# Building a minibinder against an acyl carrier protein, one replacement at a time

The target is an acyl carrier protein from an unclassified Streptomyces, possibly one domain of a longer chain. Proteins of this family carry growing acyl chains on a flexible arm attached to a conserved serine.

Target sequence: MTTTDEDLIRRLMDLIKERIAQAAGIDAGNLEDDVLLFPDLAPDLGIDIDAPDVHTDPQVSLDSLDILDMLVAFEESFGVRYRVAGEGAEAVSPGLIATPRRIASFILSTVPPEQVAAGLRARRPG

The site combines a greasy surface with an acidic rim. Leu41, Leu45, Leu65, Leu68, Leu71 and Val72 come from target helices, and Val84 from a loop. Around them lie Asp44, Asp63, Asp66, Asp69 and Glu75. The binder is a 93-residue helical minibinder that uses helices 1, 4 and 5.

Starting binder sequence: SSLREQALKFVEENKEEIEKIKKLLEEYKEEKKKGSPKAEEIKEKAIKAMEEALEKHGEAAIFKIGLALKMVNDKEFVKIWKEAEKAYAKKKQ

Here is the predicted structure of the unmutated complex.
């Protein structure tokens, strides 16, 4: 991971946290990069809530529709594609979208950094 | 394929199950408009059908049915889906 990628992951996590704050009605500044986004769904989705990069926060509990809104927006902004269970070997594990850091990392691992940067610029005044 | 395309494919593959849910939701809206006491009974039937879909399909229901209902752009359908998801999660505790 390059220094440019480190800057992009920070910016992606901040964008993700802003969307969470809007959806949940909480202050984005209080959200951690490793906060579990959907604790109520985690057992059904097979997400390891004891993983060292997963932190629970009682103020954060997105439903599936909040998550879907965010994922669809990221498909549109960055060209990332999320293939959900039942789509064969290409399926994306729900664990890869469990925290802001994991989502940002997934986008950067699948989308060229230049395209991510372009998507981030389109969301902010120039 | 996009998430929207995946959801539409899932709905087509499970057409009878999804149409059952959709018909219950439409019936609920009609009875609610009348002020009928049956509206709540029908809502509970819709929630049960959604819980059954969640049990049968797991994460495919969570994401693909959820998105398909959101694409209908009906706030009442979305509200009831959220209630069903919450009830299902509580049952799995």
């Amino acid at each position: 991971m390059t220094t440019t990628d480190e800057d992009l992951i920070r910016r992606l996590m901040d964008l993700i946290k802003e969307r969470i704050a809007q959806a949940a009605g909480i202050d984005a500044g209080n959200l951690e990069d490793d906060v579990l986004l959907f604790p109520d769904l985690a057992p059904d989705l097979g997400i390891d809530i004891d993983a060292p990069d997963v932190h629970t926060d009682p103020q954060v509990s997105l439903d599936s529709l909040d998550i879907l809104d965010m994922l669809v927006a990221f498909e549109e902004s960055f060209g990332v594609r999320y293939r959900v269970a039942g789509e064969g070997a290409e399926a994306v594990s729900p664990g890869l979208i469990a925290t802001p850091r994991r989502i940002a990392s997934f986008i950067l691992s699948t989308v060229p950094p230049e395209q991510v940067a372009a998507g981030l610029r389109a969301r902010r005044p120039g | 394929s996009s998430l929207r395309e995946q959801a539409l494919k899932f709905v087509e593959e499970n057409k009878e199950e999804i149409e059952k849910i959709k018909k219950l939701l439409e019936e609920y809206k009609e009875e609610k408009k009348k002020g009928s006491p049956k509206a709540e009974e029908i809502k509970e039937k819709a929630i049960k059908a959604m819980e059954e879909a969640l049990e049968k399909h797991g994460e495919a229901a969570i994401f693909k049915i959820g998105l398909a209902l959101k694409m209908v752009n009906d706030k009442e359908f979305v509200k009831i889906w959220k209630e069903a998801e919450k009830a299902y999660a509580k049952k799995k505790q």

Structures and binding changes here are all computed; nothing has been measured. Each step is compared with the parent sequence, meaning the best design so far.

## Lys70→Leu

Where Lys70→Leu is made, this binder's predicted affinity slips, so the parent sequence stays. Lys70, on binder helix 4, forms a salt bridge with the target's Asp69. Leu70 packs on the target's Leu65 and Leu68 instead. Binder residues Glu59, Ile62 and Leu67 each lose a contact too. The likely reason is that greasy packing doesn't repay the lost charge pairing.

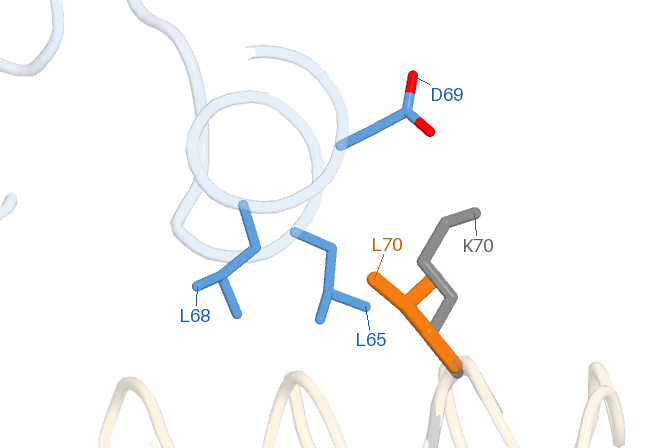
Lys70→Leu near the target's Leu65, Leu68 and Asp69, with the old side chain gray, the new one orange and the target's residues blue. Only one of the repeated predictions is pictured each time, with dashes for its possible hydrogen bonds; the text follows the consensus of the predictions, so the two can differ.

## Phe63→Leu

The model has Phe63→Leu rendering the binder less sticky toward the target, and the replacement is dropped. Phe63, on helix 4, packs on the target's Leu45, Leu68 and Val84. Leu63 keeps Leu68 and Val84 but loses Leu45. Leucine is greasy too, but it is smaller and not aromatic, so it probably fills this spot less well.

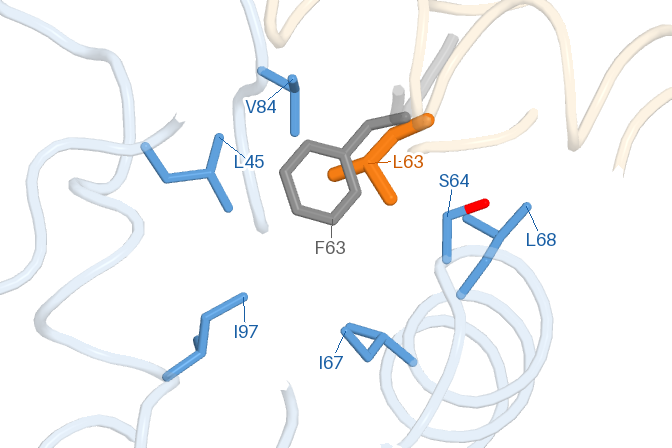
Phe63→Leu, drawn with target residues Leu45, Ser64, Ile67, Leu68, Val84 and Ile97.

## Phe63→Tyr / Lys64→Trp

For the Phe63→Tyr/Lys64→Trp variant, the predicted strength of binding shrinks a great deal, and the parent sequence is kept. In the parent, Lys64 packs on the target's Val84, reaches the backbone of Ala85 with its side chain and pairs with Glu87. The model can't settle on a placement for the double variant, so there are no new contacts to read. Tyrosine's polar hydroxyl may suit the greasy surroundings of position 63 poorly, but the two changes can't be separated.

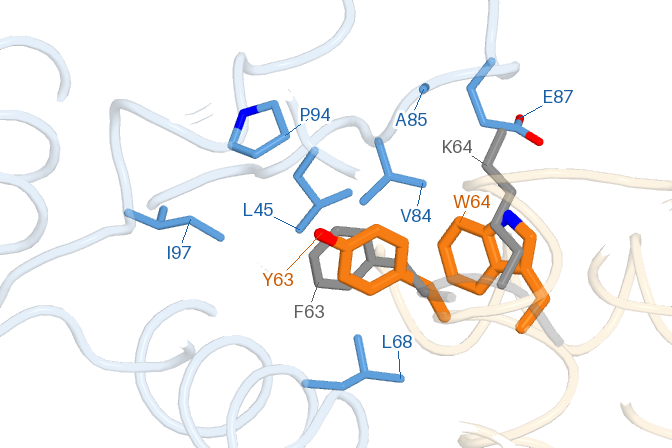
Phe63→Tyr and Lys64→Trp beside the target's Leu45, Leu68, Val84, Ala85, Glu87, Pro94 and Ile97.

## Phe63→Trp / Lys64→Pro

Where Phe63→Trp/Lys64→Pro is made, this binder's affinity is predicted to fall sharply, and neither change is kept. Again no reliable placement emerges, so the fate of the parent's contacts at 63 and 64 is unknown. Proline disrupts helices, and position 64 lies within helix 4, which is a plausible cause. The pair says little about tryptophan at 63 by itself.

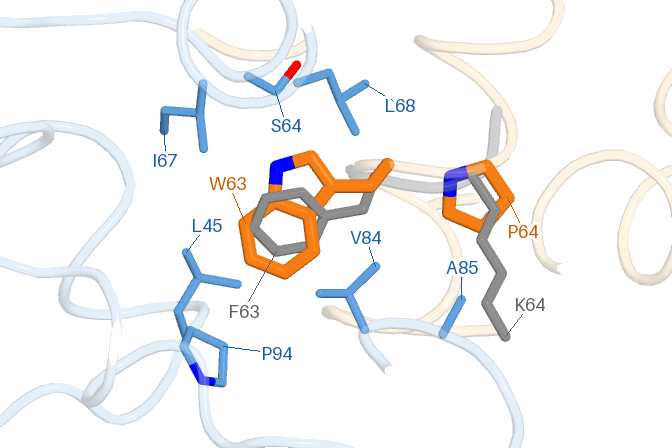
Phe63→Trp and Lys64→Pro, with target residues Leu45, Ser64, Ile67, Leu68, Val84, Ala85 and Pro94.

## Phe63→His

In the model, Phe63→His renders the binder far less sticky toward the target, so Phe63 remains. This time the replacement stands alone. The parent's phenylalanine rests on the target's Leu45, Leu68 and Val84, while the histidine variant has no dependable modelled position. Histidine is aromatic but polar, probably a poor match for those greasy neighbors.

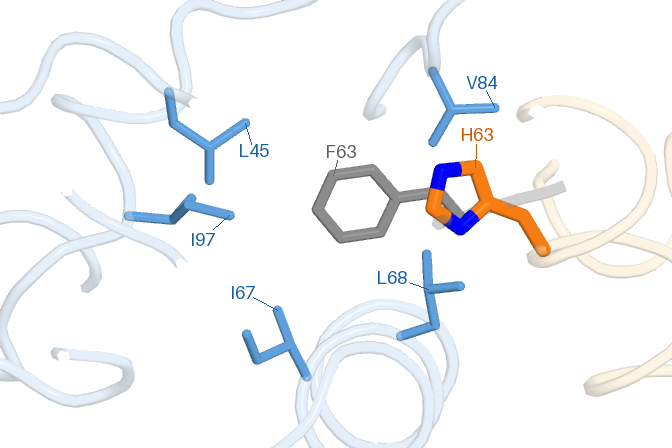
Phe63→His near the target's Leu45, Ile67, Leu68, Val84 and Ile97.

## Tyr88→Trp

For the Tyr88→Trp variant, the predicted strength of binding grows, and Trp88 joins the parent sequence. Position 88 is on binder helix 5, where both the old tyrosine and the new tryptophan pack on the target's Asp44. Elsewhere, the binder's Lys92 now also packs on Asp44, and Leu3 on Val84. Tryptophan's larger aromatic surface may help, though the contacts at 88 itself don't show how.

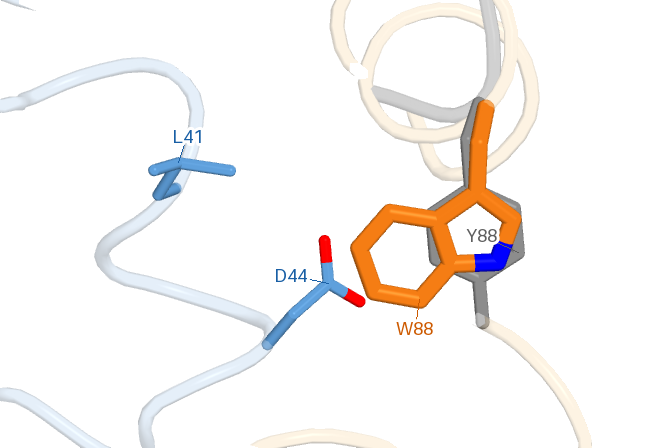
Tyr88→Trp beside the target's Leu41 and Asp44.

## Lys82→Arg

Where Lys82→Arg is made, this binder's predicted affinity climbs, and Arg82 is carried forward with Trp88. Lys82, on helix 5, packs on the target's Asp63 and Leu65 and forms a salt bridge with Asp63. Arg82 keeps all of that and adds a salt bridge with Asp66. Serving two acidic residues instead of one is the probable gain, even though the binder's Glu85 now sits close to Asp63, a like charge.

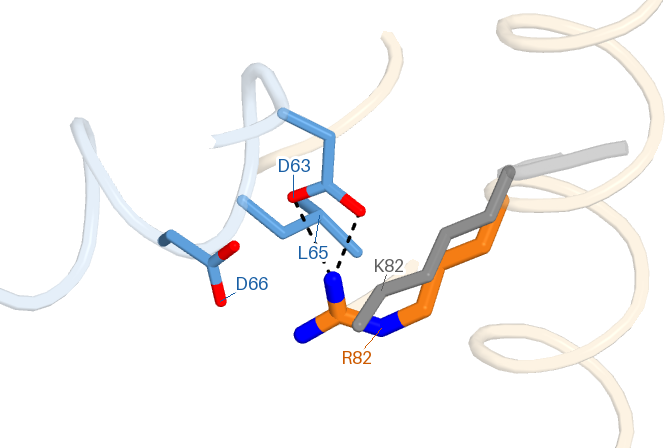
Lys82→Arg with target residues Asp63, Leu65 and Asp66.

## Ala89→Arg

The model has Ala89→Arg rendering the binder less sticky toward the target, so Ala89 stays. The small alanine, on helix 5, makes only marginal contact with the target's Asp40 and Leu41. Arg89 packs on Leu41 and forms a salt bridge with Asp44, which looks favorable. But the binder's Glu59 loses its hydrogen bond to the backbone of Ala85, and Leu3 lets go of Val84. The contacts don't clearly explain why the losses outweigh the gains.

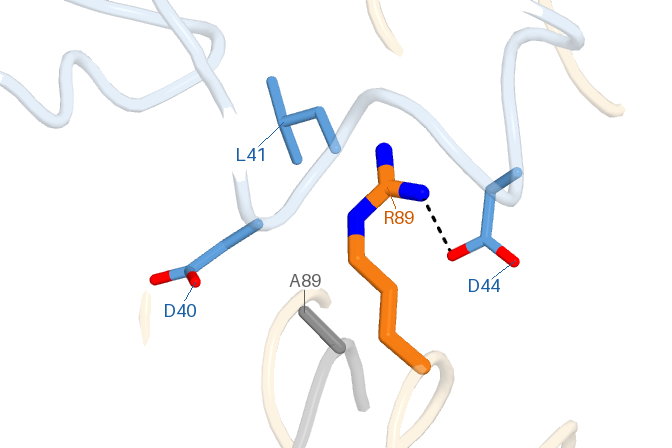
Ala89→Arg near the target's Asp40, Leu41 and Asp44.

## Glu59→Ile

For the Glu59→Ile variant, the strength of binding is predicted to shrink, and the parent sequence is unchanged. On helix 4, Glu59 packs on the target's Leu45, Ala85 and Pro94, and its side chain hydrogen-bonds to the backbone of Ala85. Ile59 still packs on Leu45 and Pro94 but can't form that bond, which is the likely cost.

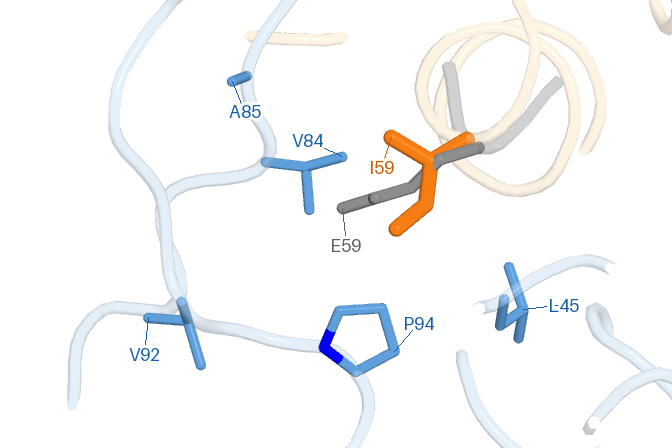
Glu59→Ile, shown with the target's Leu45, Val84, Ala85, Val92 and Pro94.

## Leu3→Met / Arg82→Thr

Where Leu3→Met/Arg82→Thr is made, this binder's affinity is predicted to drop steeply, and both changes are discarded. On helix 1, Met3 keeps its backbone hydrogen bond to the target's Glu75 but loses packing on Val72 and Val84. On helix 5, Thr82 still touches Asp63, but both salt bridges are gone. Losing the positive charge beside two aspartates probably hurts, though the pair leaves each share unknown.

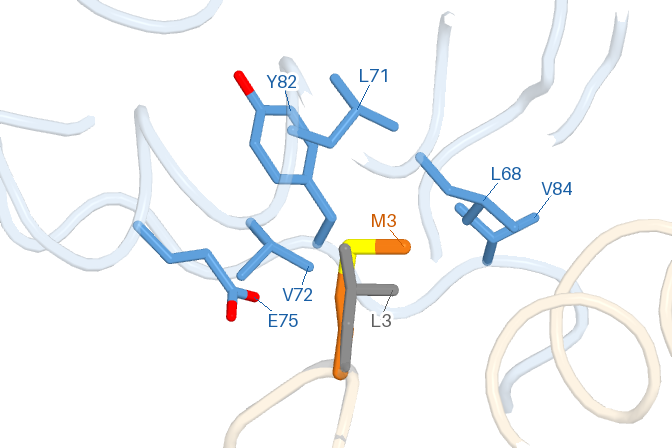
Leu3→Met among target residues Leu68, Leu71, Val72, Glu75, Tyr82 and Val84.

## Leu3→Ile / Arg4→Tyr

In the model, Leu3→Ile/Arg4→Tyr renders the binder less sticky toward the target, and the parent sequence holds. Ile3 retains the backbone bond to the target's Glu75 and picks up Leu68, but loses Leu71, Val72 and Tyr82. Next to it on helix 1, Arg4 gives up a salt bridge with Glu76, while Tyr4 packs on Val72. The lost charge pairing may contribute, but the two replacements were only tried together.

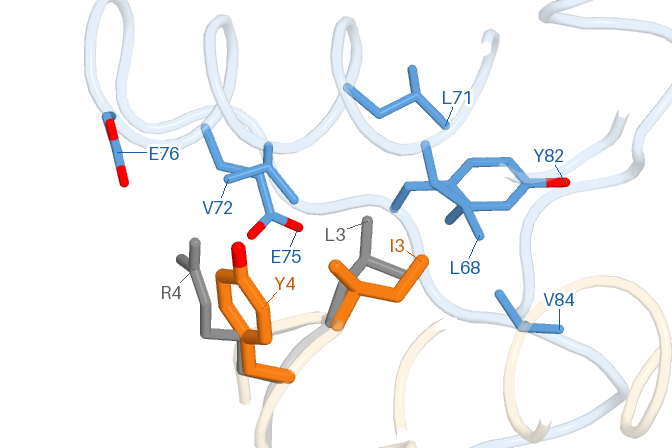
Leu3→Ile and Arg4→Tyr near the target's Leu68, Leu71, Val72, Glu75, Glu76, Tyr82 and Val84.

## Ala60→Tyr

For the Ala60→Tyr variant, the predicted strength of binding shrinks severely, so Ala60 is retained. Alanine, on helix 4, only grazes the target's Ala85. Tyr60 packs on Val84, Ala85, Val92 and Pro94 and hydrogen-bonds to the backbone of Val92. Meanwhile, the neighboring Glu59 loses its contacts with Ala85, and Ile62 loses Leu45. The large side chain is probably too bulky here, despite its own new contacts.

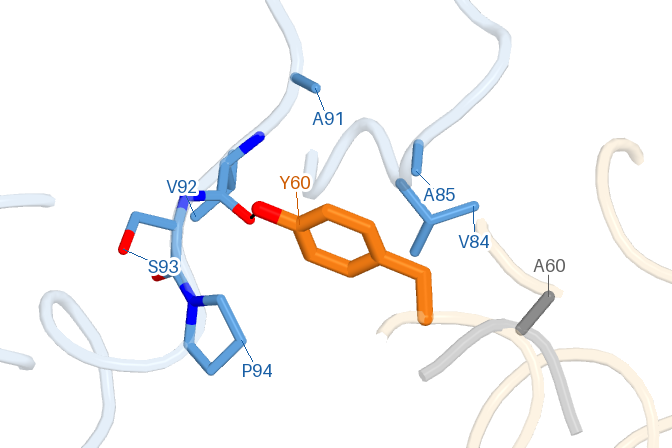
Ala60→Tyr with the target's Val84, Ala85, Ala91, Val92, Ser93 and Pro94.

## Arg4→Glu / Lys64→Asn

Where Arg4→Glu/Lys64→Asn is made, this binder's predicted affinity is preserved, and with no gain the parent sequence stays. Arg4 gives up its salt bridge with the target's Glu76, and Lys64 its contacts with Val84. Neither new side chain holds a steady contact. The binder's Ser2 takes up hydrogen bonds to Glu75, and Phe63 adds Ile67, which may offset the losses. As a pair, this suggests that neither original side chain is indispensable.

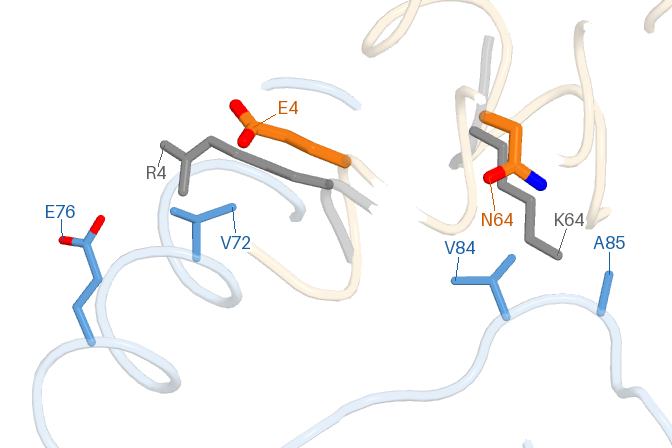
Lys64→Asn and Arg4→Glu beside target residues Val72, Glu76, Val84 and Ala85.

## Glu59→Phe

The model has Glu59→Phe rendering the binder less sticky toward the target, so Glu59 is kept. Phe59 packs on the target's Leu45, Val84 and Pro94, but the side-chain hydrogen bond to the backbone of Ala85 disappears. As with isoleucine, a greasy side chain probably can't make up for that polar contact.

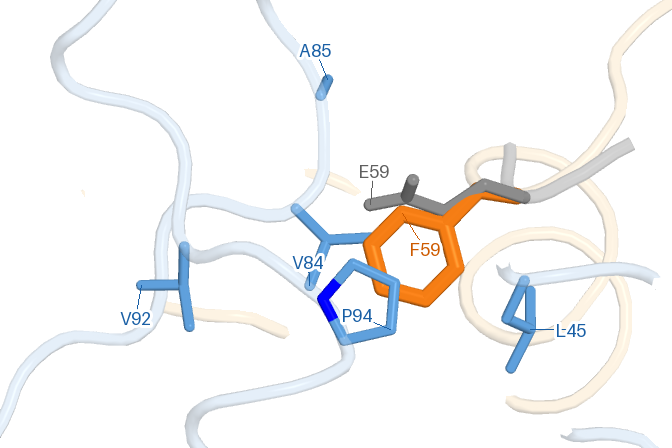
Glu59→Phe near the target's Leu45, Val84, Ala85, Val92 and Pro94.

## Ser2→Thr / Leu67→Met

For the Ser2→Thr/Leu67→Met variant, the predicted strength of binding grows, and both replacements enter the parent sequence. Ser2, in the loop before helix 1, barely meets the target; Thr2 packs on Arg81. On helix 4, Leu67 packs on Val72, and Met67 covers Leu68 as well. The extra packing may explain the gain, but how much each replacement contributes is unknown.

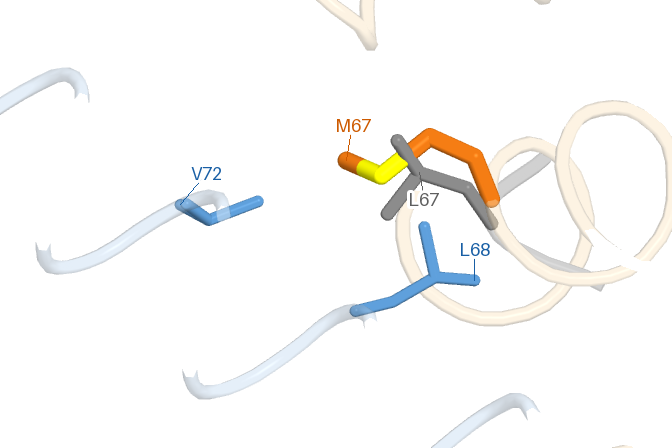
Leu67→Met with the target's Leu68 and Val72.

## Ala60→Met

Where Ala60→Met is made, this binder's affinity is predicted to slip, and Ala60 stays. Met60 packs on the target's Val84 and Pro94, yet the adjacent Glu59 loses Val84 and its contacts with Ala85, including the hydrogen bond. As with tyrosine, added bulk at 60 probably disturbs a more valuable neighbor.

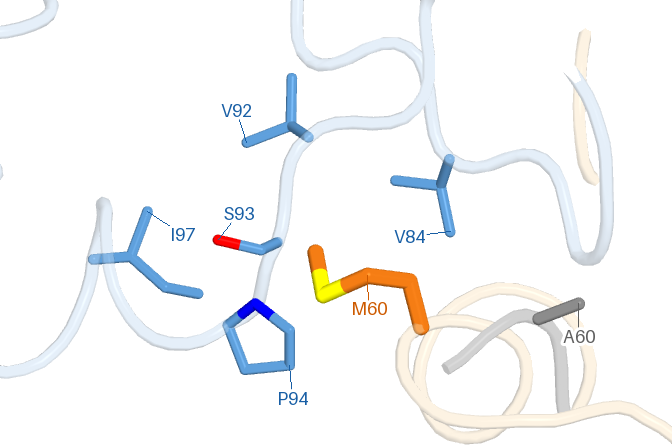
Ala60→Met, with the old binder laid onto the new pose, near target residues Val84, Val92, Ser93, Pro94 and Ile97.

## Ile62→Gly

In the model, Ile62→Gly renders the binder much less sticky toward the target, and Ile62 is kept. Isoleucine, on helix 4, packs on the target's Leu41 and Leu45. Gly62 has no side chain to do so, leaving only a backbone hydrogen bond to Ser64. That missing greasy surface is the likely reason for the large loss.

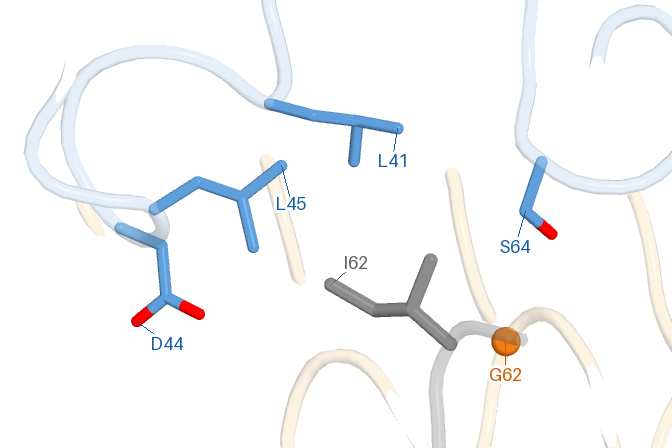
Ile62→Gly beside the target's Leu41, Asp44, Leu45 and Ser64.

## The resulting design

The overall best is the parent sequence formed at the Ser2→Thr/Leu67→Met step, which also carries Tyr88→Trp and Lys82→Arg. Its predicted binding is far stronger than the starting design's, and its interface is modelled with confidence.

Final binder sequence: STLREQALKFVEENKEEIEKIKKLLEEYKEEKKKGSPKAEEIKEKAIKAMEEALEKHGEAAIFKIGMALKMVNDKEFVKIWREAEKAWAKKKQ

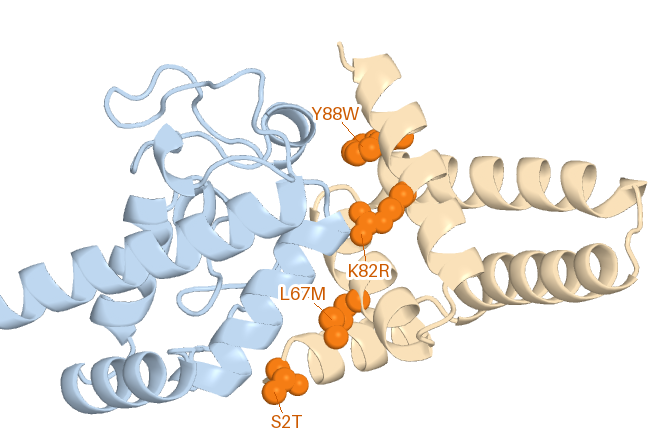
The whole final complex, with the target pale blue, the binder pale orange and the side chains that differ from the start as orange spheres.

## What this target wants from a binder

The predictions favor a greasy core on binder helix 4. Position 63 wants phenylalanine: leucine weakens predicted binding, histidine does far more damage, and tyrosine and tryptophan were tried only alongside changes at 64. Position 62 needs a greasy side chain for the target's Leu41 and Leu45. Methionine at 67 looks useful, though it arrived together with Thr2.

Around that core, polar groups earn their place where they have a partner. Glu59 should stay to bond with the backbone of Ala85, Lys70 to pair with Asp69, and Arg82 to meet Asp63 and Asp66. Tryptophan is preferred at 88, beside Asp44. Leucine at 3 is the safer choice, although its alternatives were tested only in pairs.

Avoid bulk at position 60, arginine at 89, and greasy replacements for Glu59 or Lys70. Proline at 64 is a poor bet on general grounds. A new side chain can gain contacts of its own and still weaken predicted binding, so check what its neighbors lose.